A nanobody against an archaeal HEPN domain-containing protein

The starting design was a 114-residue nanobody (VHH) that sat against a helical face of an archaeal HEPN domain-containing protein, touching it with all three CDR loops and part of the framework. Structures and binding outcomes alike were predicted in silico, not measured. Residues are numbered sequentially along each chain, not by an antibody scheme.

Target sequence: MTSIGEHKKKIKEHLEEIEDAIDEGIEKKPITIGFHCSACSIQFLELYLHVINKISIGKIVKHDWFKKPKPEQKKEPLIERKLNVNFSKKQEIYDLIYKIEEERNILMYGKPVKNQIKEILNNFLKLKETFFGLFKNENVKI

Starting nanobody sequence: DVQLQESGGGLVQAGGSLRLSCAASGSTFGLYMMGWWRQAPGKEREFVARIGRFSPPELADSVKGRFTISIDSAENTLALQMNRLKPEDTAVYYCFALGSELYWGQGTQVTVSS

Backbone model:
Amino acid sequence: MTSIGEHKKKIKEHLEEIEDAIDEGIEKKPITIGFHCSACSIQFLELYLHVINKISIGKIVKHDWFKKPKPEQKKEPLIERKLNVNFSKKQEIYDLIYKIEEERNILMYGKPVKNQIKEILNNFLKLKETFFGLFKNENVKI
Amino acid sequence: DVQLQESGGGLVQAGGSLRLSCAASGSTFGLYMMGWWRQAPGKEREFVARIGRFSPPELADSVKGRFTISIDSAENTLALQMNRLKPEDTAVYYCFALGSELYWGQGTQVTVSS
């Protein structure tokens, strides 16, 4: 069974929650913004990799695979060890997801200031722009 | 529904300047980000610049220091000031806007002669 329809439904729900939180005022629900930006970013990646046949049905990507090793450890990044794939704009996409994951932790577990909330929203919107362009190239409508 | 109309393209000598404009109309209250991409003949579209509600302007490395993106005082008009133009900047320039969907203009040609 294909999961394309399931991914689209989840993405739509995440986007609606983010948009609602923005409309209420970005400082009112930082936990909601952090959670949904992170979860939606992963759903974008899973959907795209599925669409271009780089992962099988049922394979998942976990948000916490986006942890950079410390420079002195000289390890391959966890996401590369868990998912060794190539695709268009990979480094740009991964860089954004890494930032979103760090910012998510601040919003969910820390005491975020307004600029930190703006940063995750900016990075998420750049990621959304990138994936919407890629989905259009694959004739996928969200 | 959002409609985007670019203007200001044309032919210019290397080292010259052009100012592109993008007028947005329709349901523009839900837009979070606007910007520019460009496409040279035979190449993929490439990012040029963006500006959004939650960030300062961002420009591609290839145009930093030469291009400036801004929103004019008329809230629905985006501008791209292009200085010290190079033949490599020759492309069709597309305005985009991101809201619930990703919207594109029809493009405006910029040609930089050596």

Binder residues Tyr32, Met33, Phe54 and Leu98 gathered around target Leu125, which formed a hydrophobic patch with target Ile22 and Leu121. Beside it, target Glu129 took a hydrogen bond from binder Trp37 and a salt bridge from binder Arg50, while target Lys126 paired with binder Glu58. Every substitution below was made in the nanobody, on the best design so far, called the incumbent.

Round 1 combined Met33Arg and Phe54Val, which, per the model, probably impaired recognition of the target severely. Met33 had rested on target Leu125 and Glu129, and Phe54 had covered the hydrophobic patch. The variant could not be placed reliably. A charge beside the patch or the loss of the ring could each have been responsible.

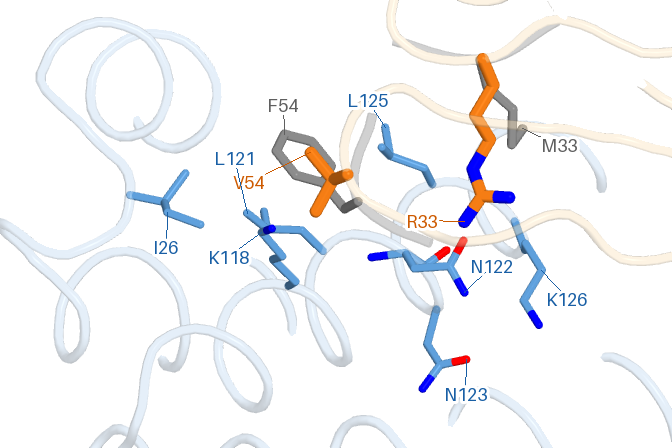
Met33Arg and Phe54Val laid onto the earlier pose near target Leu121, Leu125 and Lys126, with old side chains gray, new ones orange and target residues blue. Here and below, any dashes link polar atoms that lie close in one sampled model; only those that persist from model to model count as bonds in the text.

In round 2, the Met33Ile variant, set against the incumbent, was a weaker predicted binder. The nanobody adopted a different pose, with residue 33 leaving target Leu125 and Glu129 for Glu19, Ile22 and Asp23. Isoleucine may have fitted the original site less easily than flexible methionine, and the starting design stayed.

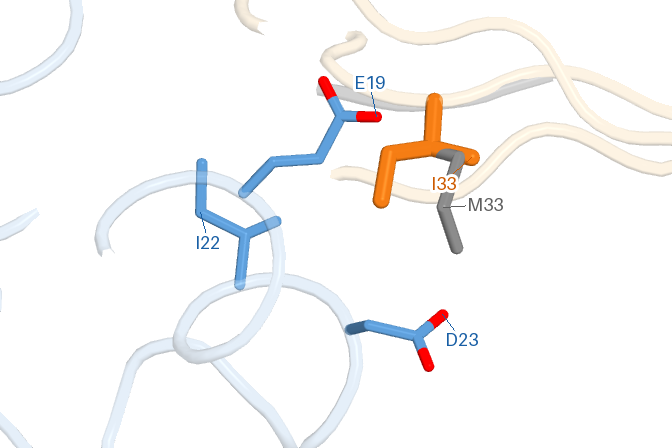
Met33Ile, with the old binder laid onto the new pose, near target Glu19, Ile22 and Asp23.

With Phe54Tyr and Ser100Arg in round 3, the modelled complex seemed more tightly bound, and this became the incumbent. Tyr54 kept the ring's contacts with target Lys118, Leu121 and Leu125, and exchanged Ile22 for Ile26 and Asn122. Where Ser100 had only grazed the target, Arg100 formed a salt bridge with target Glu19 and a backbone hydrogen bond to Lys128. The new charge pair was a plausible source of the gain, but the round did not separate the substitutions.

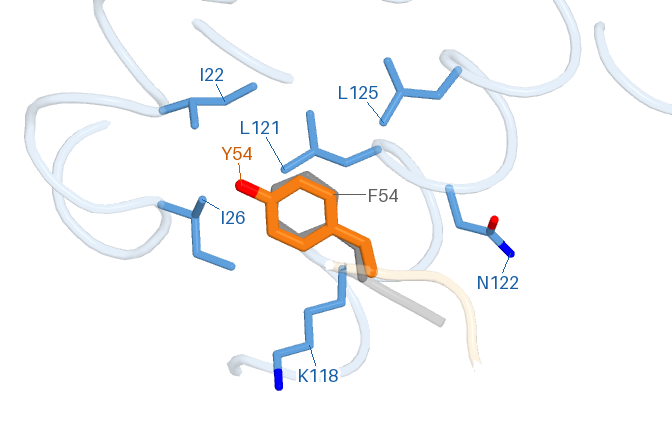
Phe54Tyr among target Ile22, Ile26, Lys118, Leu121, Asn122 and Leu125.

Under round 4's Tyr32Ser and Phe96Tyr, interaction with the target was expected to be disfavoured. Tyr32 had touched target Ile22 and Leu125, whereas serine reached only Leu125. Tyr96 stayed against target Glu129 and added a hydrogen bond to it. Lost cover over the patch may have outweighed that bond, or the added hydroxyl may itself have been costly to bury.

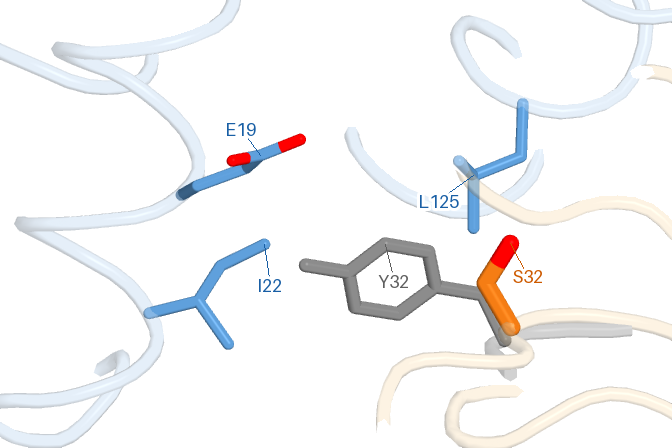
Tyr32Ser beside target Glu19, Ile22 and Leu125.

Round 5 evaluated Arg50Lys with Arg100Met, and the predicted effect on binding was strongly unfavourable. The arginines had formed salt bridges with target Glu129 and Glu19, respectively. In the variant's altered pose, Lys50 paired with target Asp23 and Met100 lay against target Lys118 and Leu121. One or both of the original bridges probably helped to orient the nanobody.

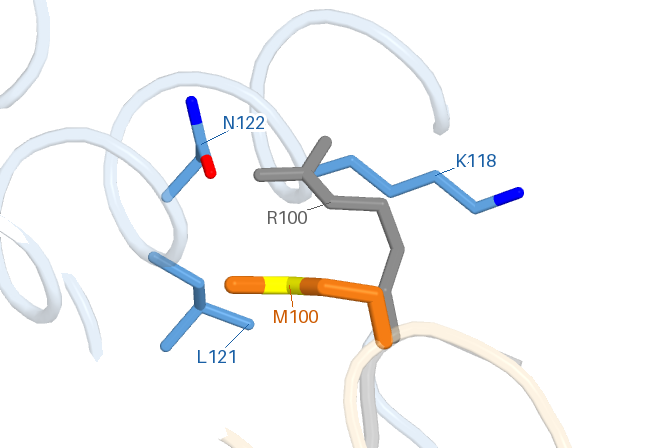
Arg100Met, with the old binder laid onto the new pose, near target Lys118, Leu121 and Asn122.

Round 6 brought Tyr54Leu and Phe96Tyr, which the model suggested would impair recognition. Leu54 retained only target Leu121 from the broad surface that tyrosine had covered, while Tyr96 again added a hydrogen bond to target Glu129. As in round 4, that bond accompanied the loss of a ring elsewhere, so its own value remained unknown.

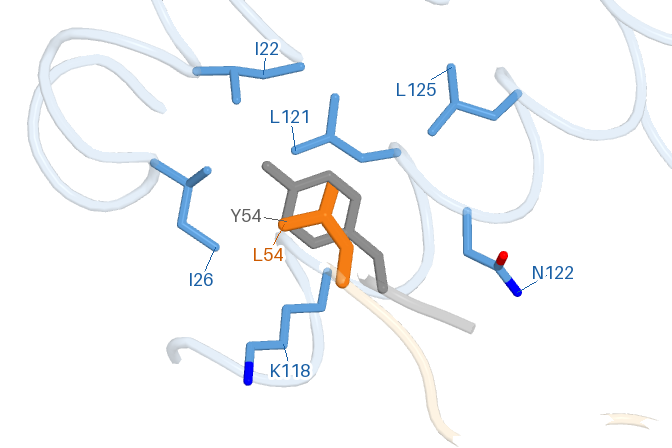
Tyr54Leu facing target Ile26, Lys118, Leu121 and Leu125.

The round 7 variant, Thr28Ile with Arg100Lys, was a stronger predicted binder than the incumbent and replaced it. Residue 28 made no consistent contact with the target before or after. Lys100 lay against target Glu19, without the salt bridge or backbone hydrogen bond seen with arginine. These contacts did not explain the gain, though they suggested that the bridge was dispensable.

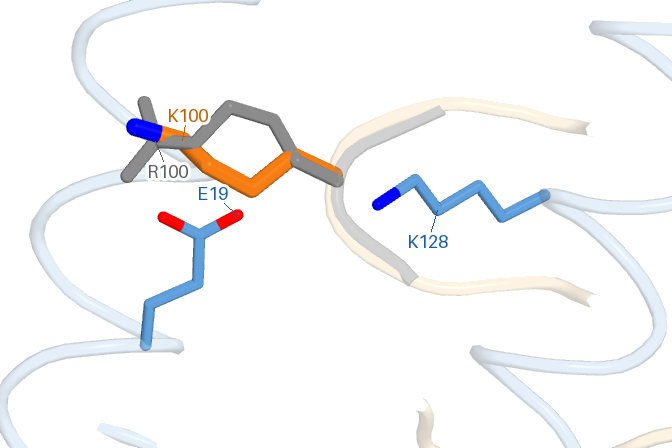
Arg100Lys near target Glu19 and Lys128.

With Tyr54Phe in round 8, the computed complex seemed about as tightly bound, and the incumbent kept its tyrosine. Both rings lay on target Ile22, Ile26, Lys118, Leu121 and Leu125. Phenylalanine gave up target Asn122, against which binder Ser55 now settled. The ring apparently mattered more than its hydroxyl, hinting that round 3 had owed more to position 100.

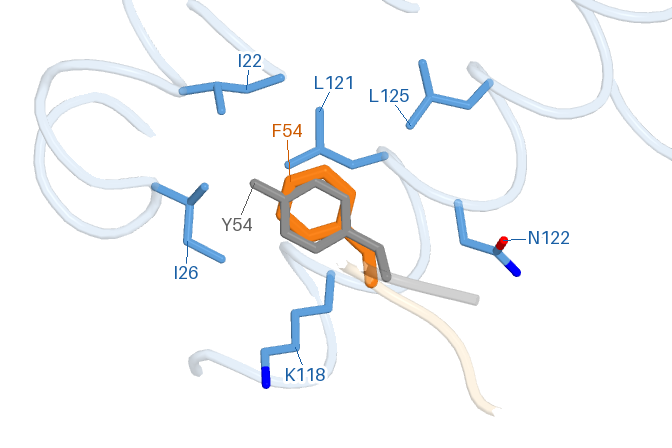
Tyr54Phe among target Ile22, Ile26, Leu121, Asn122 and Leu125.

Under Met34Val in round 9, interaction was predicted to be heavily disfavoured. Neither side chain held a contact with the target, but neighbouring binder Met33 lost target Glu129, and binder Arg45 came near the like charge of target Lys136. Residue 34 usually points into a nanobody's core, so valine may have acted indirectly by changing the support beneath CDR1.

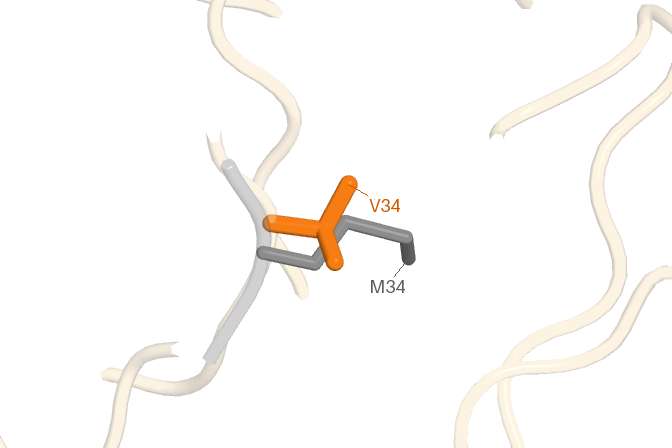
Met34Val, with no target residue close enough to be drawn.

Round 10 tested Arg50Glu, and the computed verdict on binding was strongly unfavourable. Arg50 had bridged to target Glu129 while lying against Lys126, and no dependable pose emerged for the variant. Although glutamate might have complemented that lysine, it probably replaced the attraction to target Glu129 with repulsion.

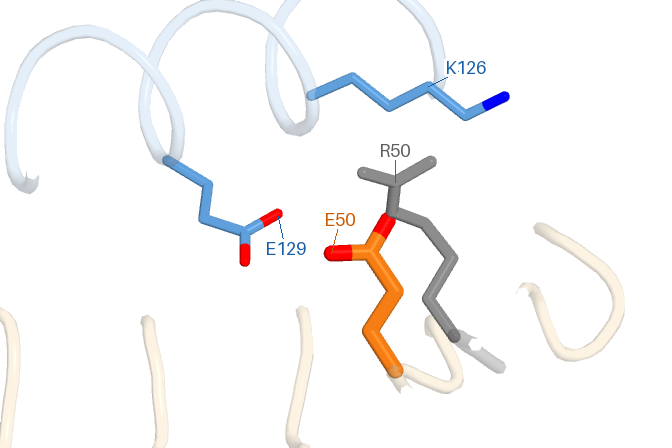
Arg50Glu beside target Lys126 and Glu129.

According to the model, round 11's Arg50Lys and Tyr54Ile probably did great harm to recognition. The incumbent had used these positions to hold target Glu129 and the hydrophobic patch, and the variant's placement was uncertain. Lysine kept the charge but lacked arginine's reach and flat hydrogen-bonding head, and isoleucine stayed hydrophobic but lacked a ring. Either difference could have mattered.

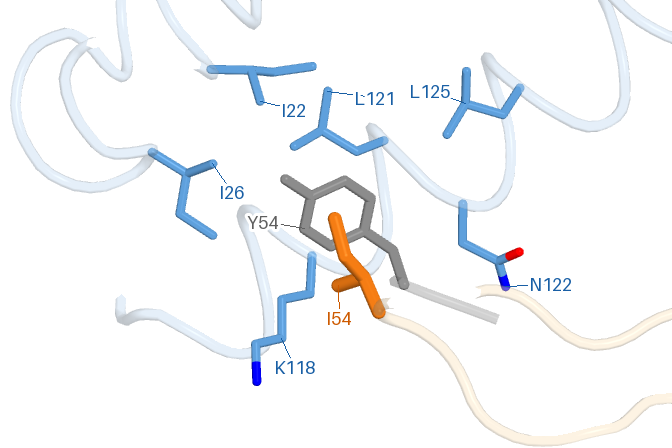
Tyr54Ile laid onto the earlier pose near target Ile22, Ile26, Leu121 and Leu125.

In round 12, the variant carrying Tyr54Ser and Leu102Met was expected to bind more weakly than the incumbent. Ser54 left the patch uncovered and merely brushed target Asn122, which also lost its hydrogen bond from binder Ser55. Met102 touched target Phe132 as leucine had, making the missing ring the likelier cause. New contacts elsewhere, including a hydrogen bond from binder Tyr32 to target Glu19, apparently did not compensate.

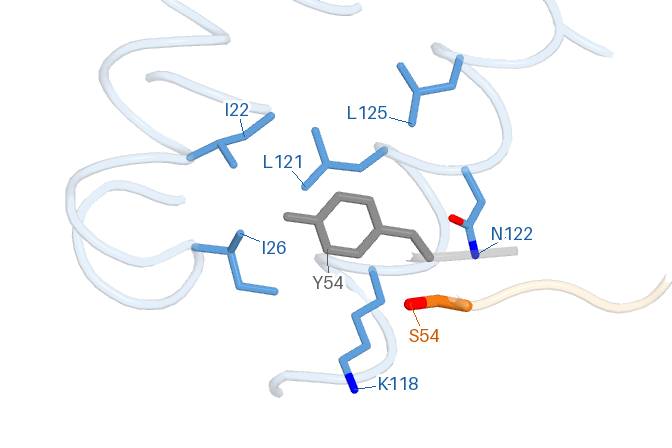
Tyr54Ser facing target Lys118, Leu121, Asn122 and Leu125.

With Met33Thr in round 13, the predicted complex seemed more tightly bound, and the variant became the incumbent. Threonine gave up methionine's contact with target Leu125 and scarcely reached Glu129. Elsewhere, binder Glu44 gained a salt bridge with target Lys89, and binder Ser55 lost its hydrogen bond to target Asn122. A smaller, more polar residue may have let the framework settle closer. Since threonine branches as isoleucine does, branching alone could not explain round 2.

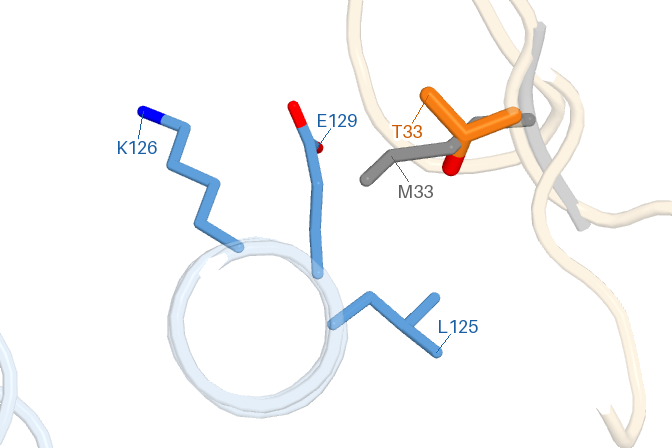
Met33Thr near target Leu125, Lys126 and Glu129.

Under Tyr54Thr and Lys100Asn in round 14, the modelled interaction was greatly disfavoured. Tyr54 had covered the patch, and Lys100 had touched target Glu19 and, in this incumbent, made a backbone hydrogen bond to Lys128. No trustworthy pose was obtained. Shortening both side chains may have loosened CDR2 and CDR3 together.

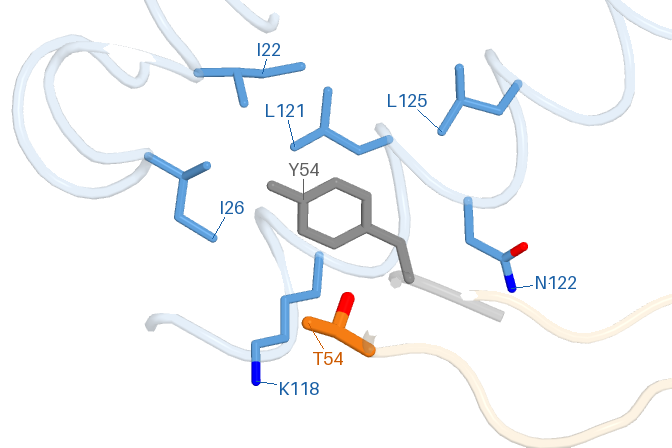
Tyr54Thr laid onto the earlier pose near target Ile26, Lys118, Leu121 and Leu125.

Arg50Tyr was assessed in round 15, and the prediction for binding was strongly unfavourable. Arginine had engaged target Lys126 and Glu129, whereas the tyrosine variant had no well-defined position. A neutral ring removed the like charge beside the lysine but could not form the salt bridge, which appeared to matter much more.

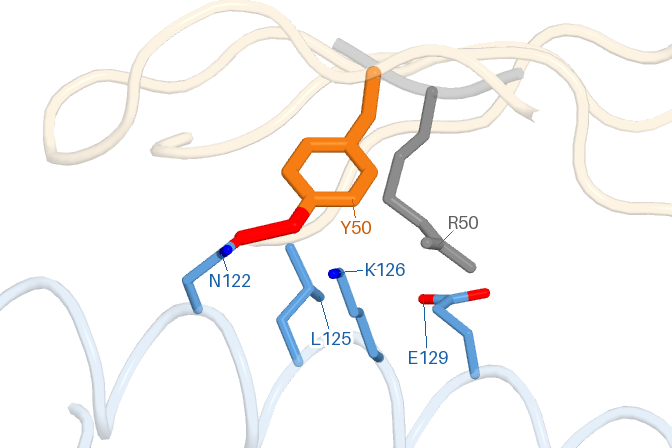
Arg50Tyr near target Asn122, Leu125, Lys126 and Glu129.

The best design overall came from round 13 and carried Thr28Ile, Met33Thr, Phe54Tyr and Ser100Lys relative to the start. Its predicted binding was far better than the starting design's, and its interface was modelled with confidence.

Final nanobody sequence: DVQLQESGGGLVQAGGSLRLSCAASGSIFGLYTMGWWRQAPGKEREFVARIGRYSPPELADSVKGRFTISIDSAENTLALQMNRLKPEDTAVYYCFALGKELYWGQGTQVTVSS

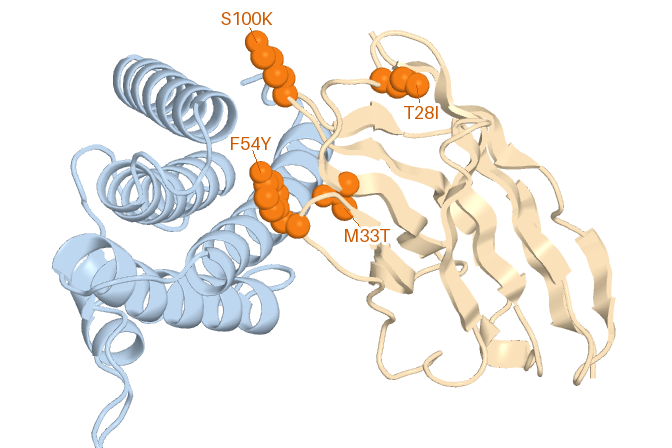
The whole final complex, with the target pale blue, the binder pale orange and the side chains that differ from the start as orange spheres.

The predictions favoured a binder with arginine at 50, joining Trp37 and Phe96 around target Glu129, and an aromatic ring at 54, either tyrosine or phenylalanine, over target Leu121 and Leu125. Binder Tyr32 and Leu98 added cover on that patch, Glu58 paired with target Lys126, Gly99 made a backbone hydrogen bond to target Lys128, and Leu102 met target Phe132. At the edge, framework Glu44 and Arg45 engaged the target loop at Ser88 and Lys89. Threonine was preferred at binder position 33, and a long, positive side chain at 100 near target Glu19 featured in the improved designs, although it was never tested alone.

The clearest things to avoid in the binder were glutamate or tyrosine at 50, isoleucine at 33 and valine in place of Met34, even though that residue lay outside the interface. Lysine at 50, non-aromatic residues at 54, serine at 32, arginine at 33 and methionine or asparagine at 100 also appeared only in variants predicted to bind worse, but always alongside another substitution.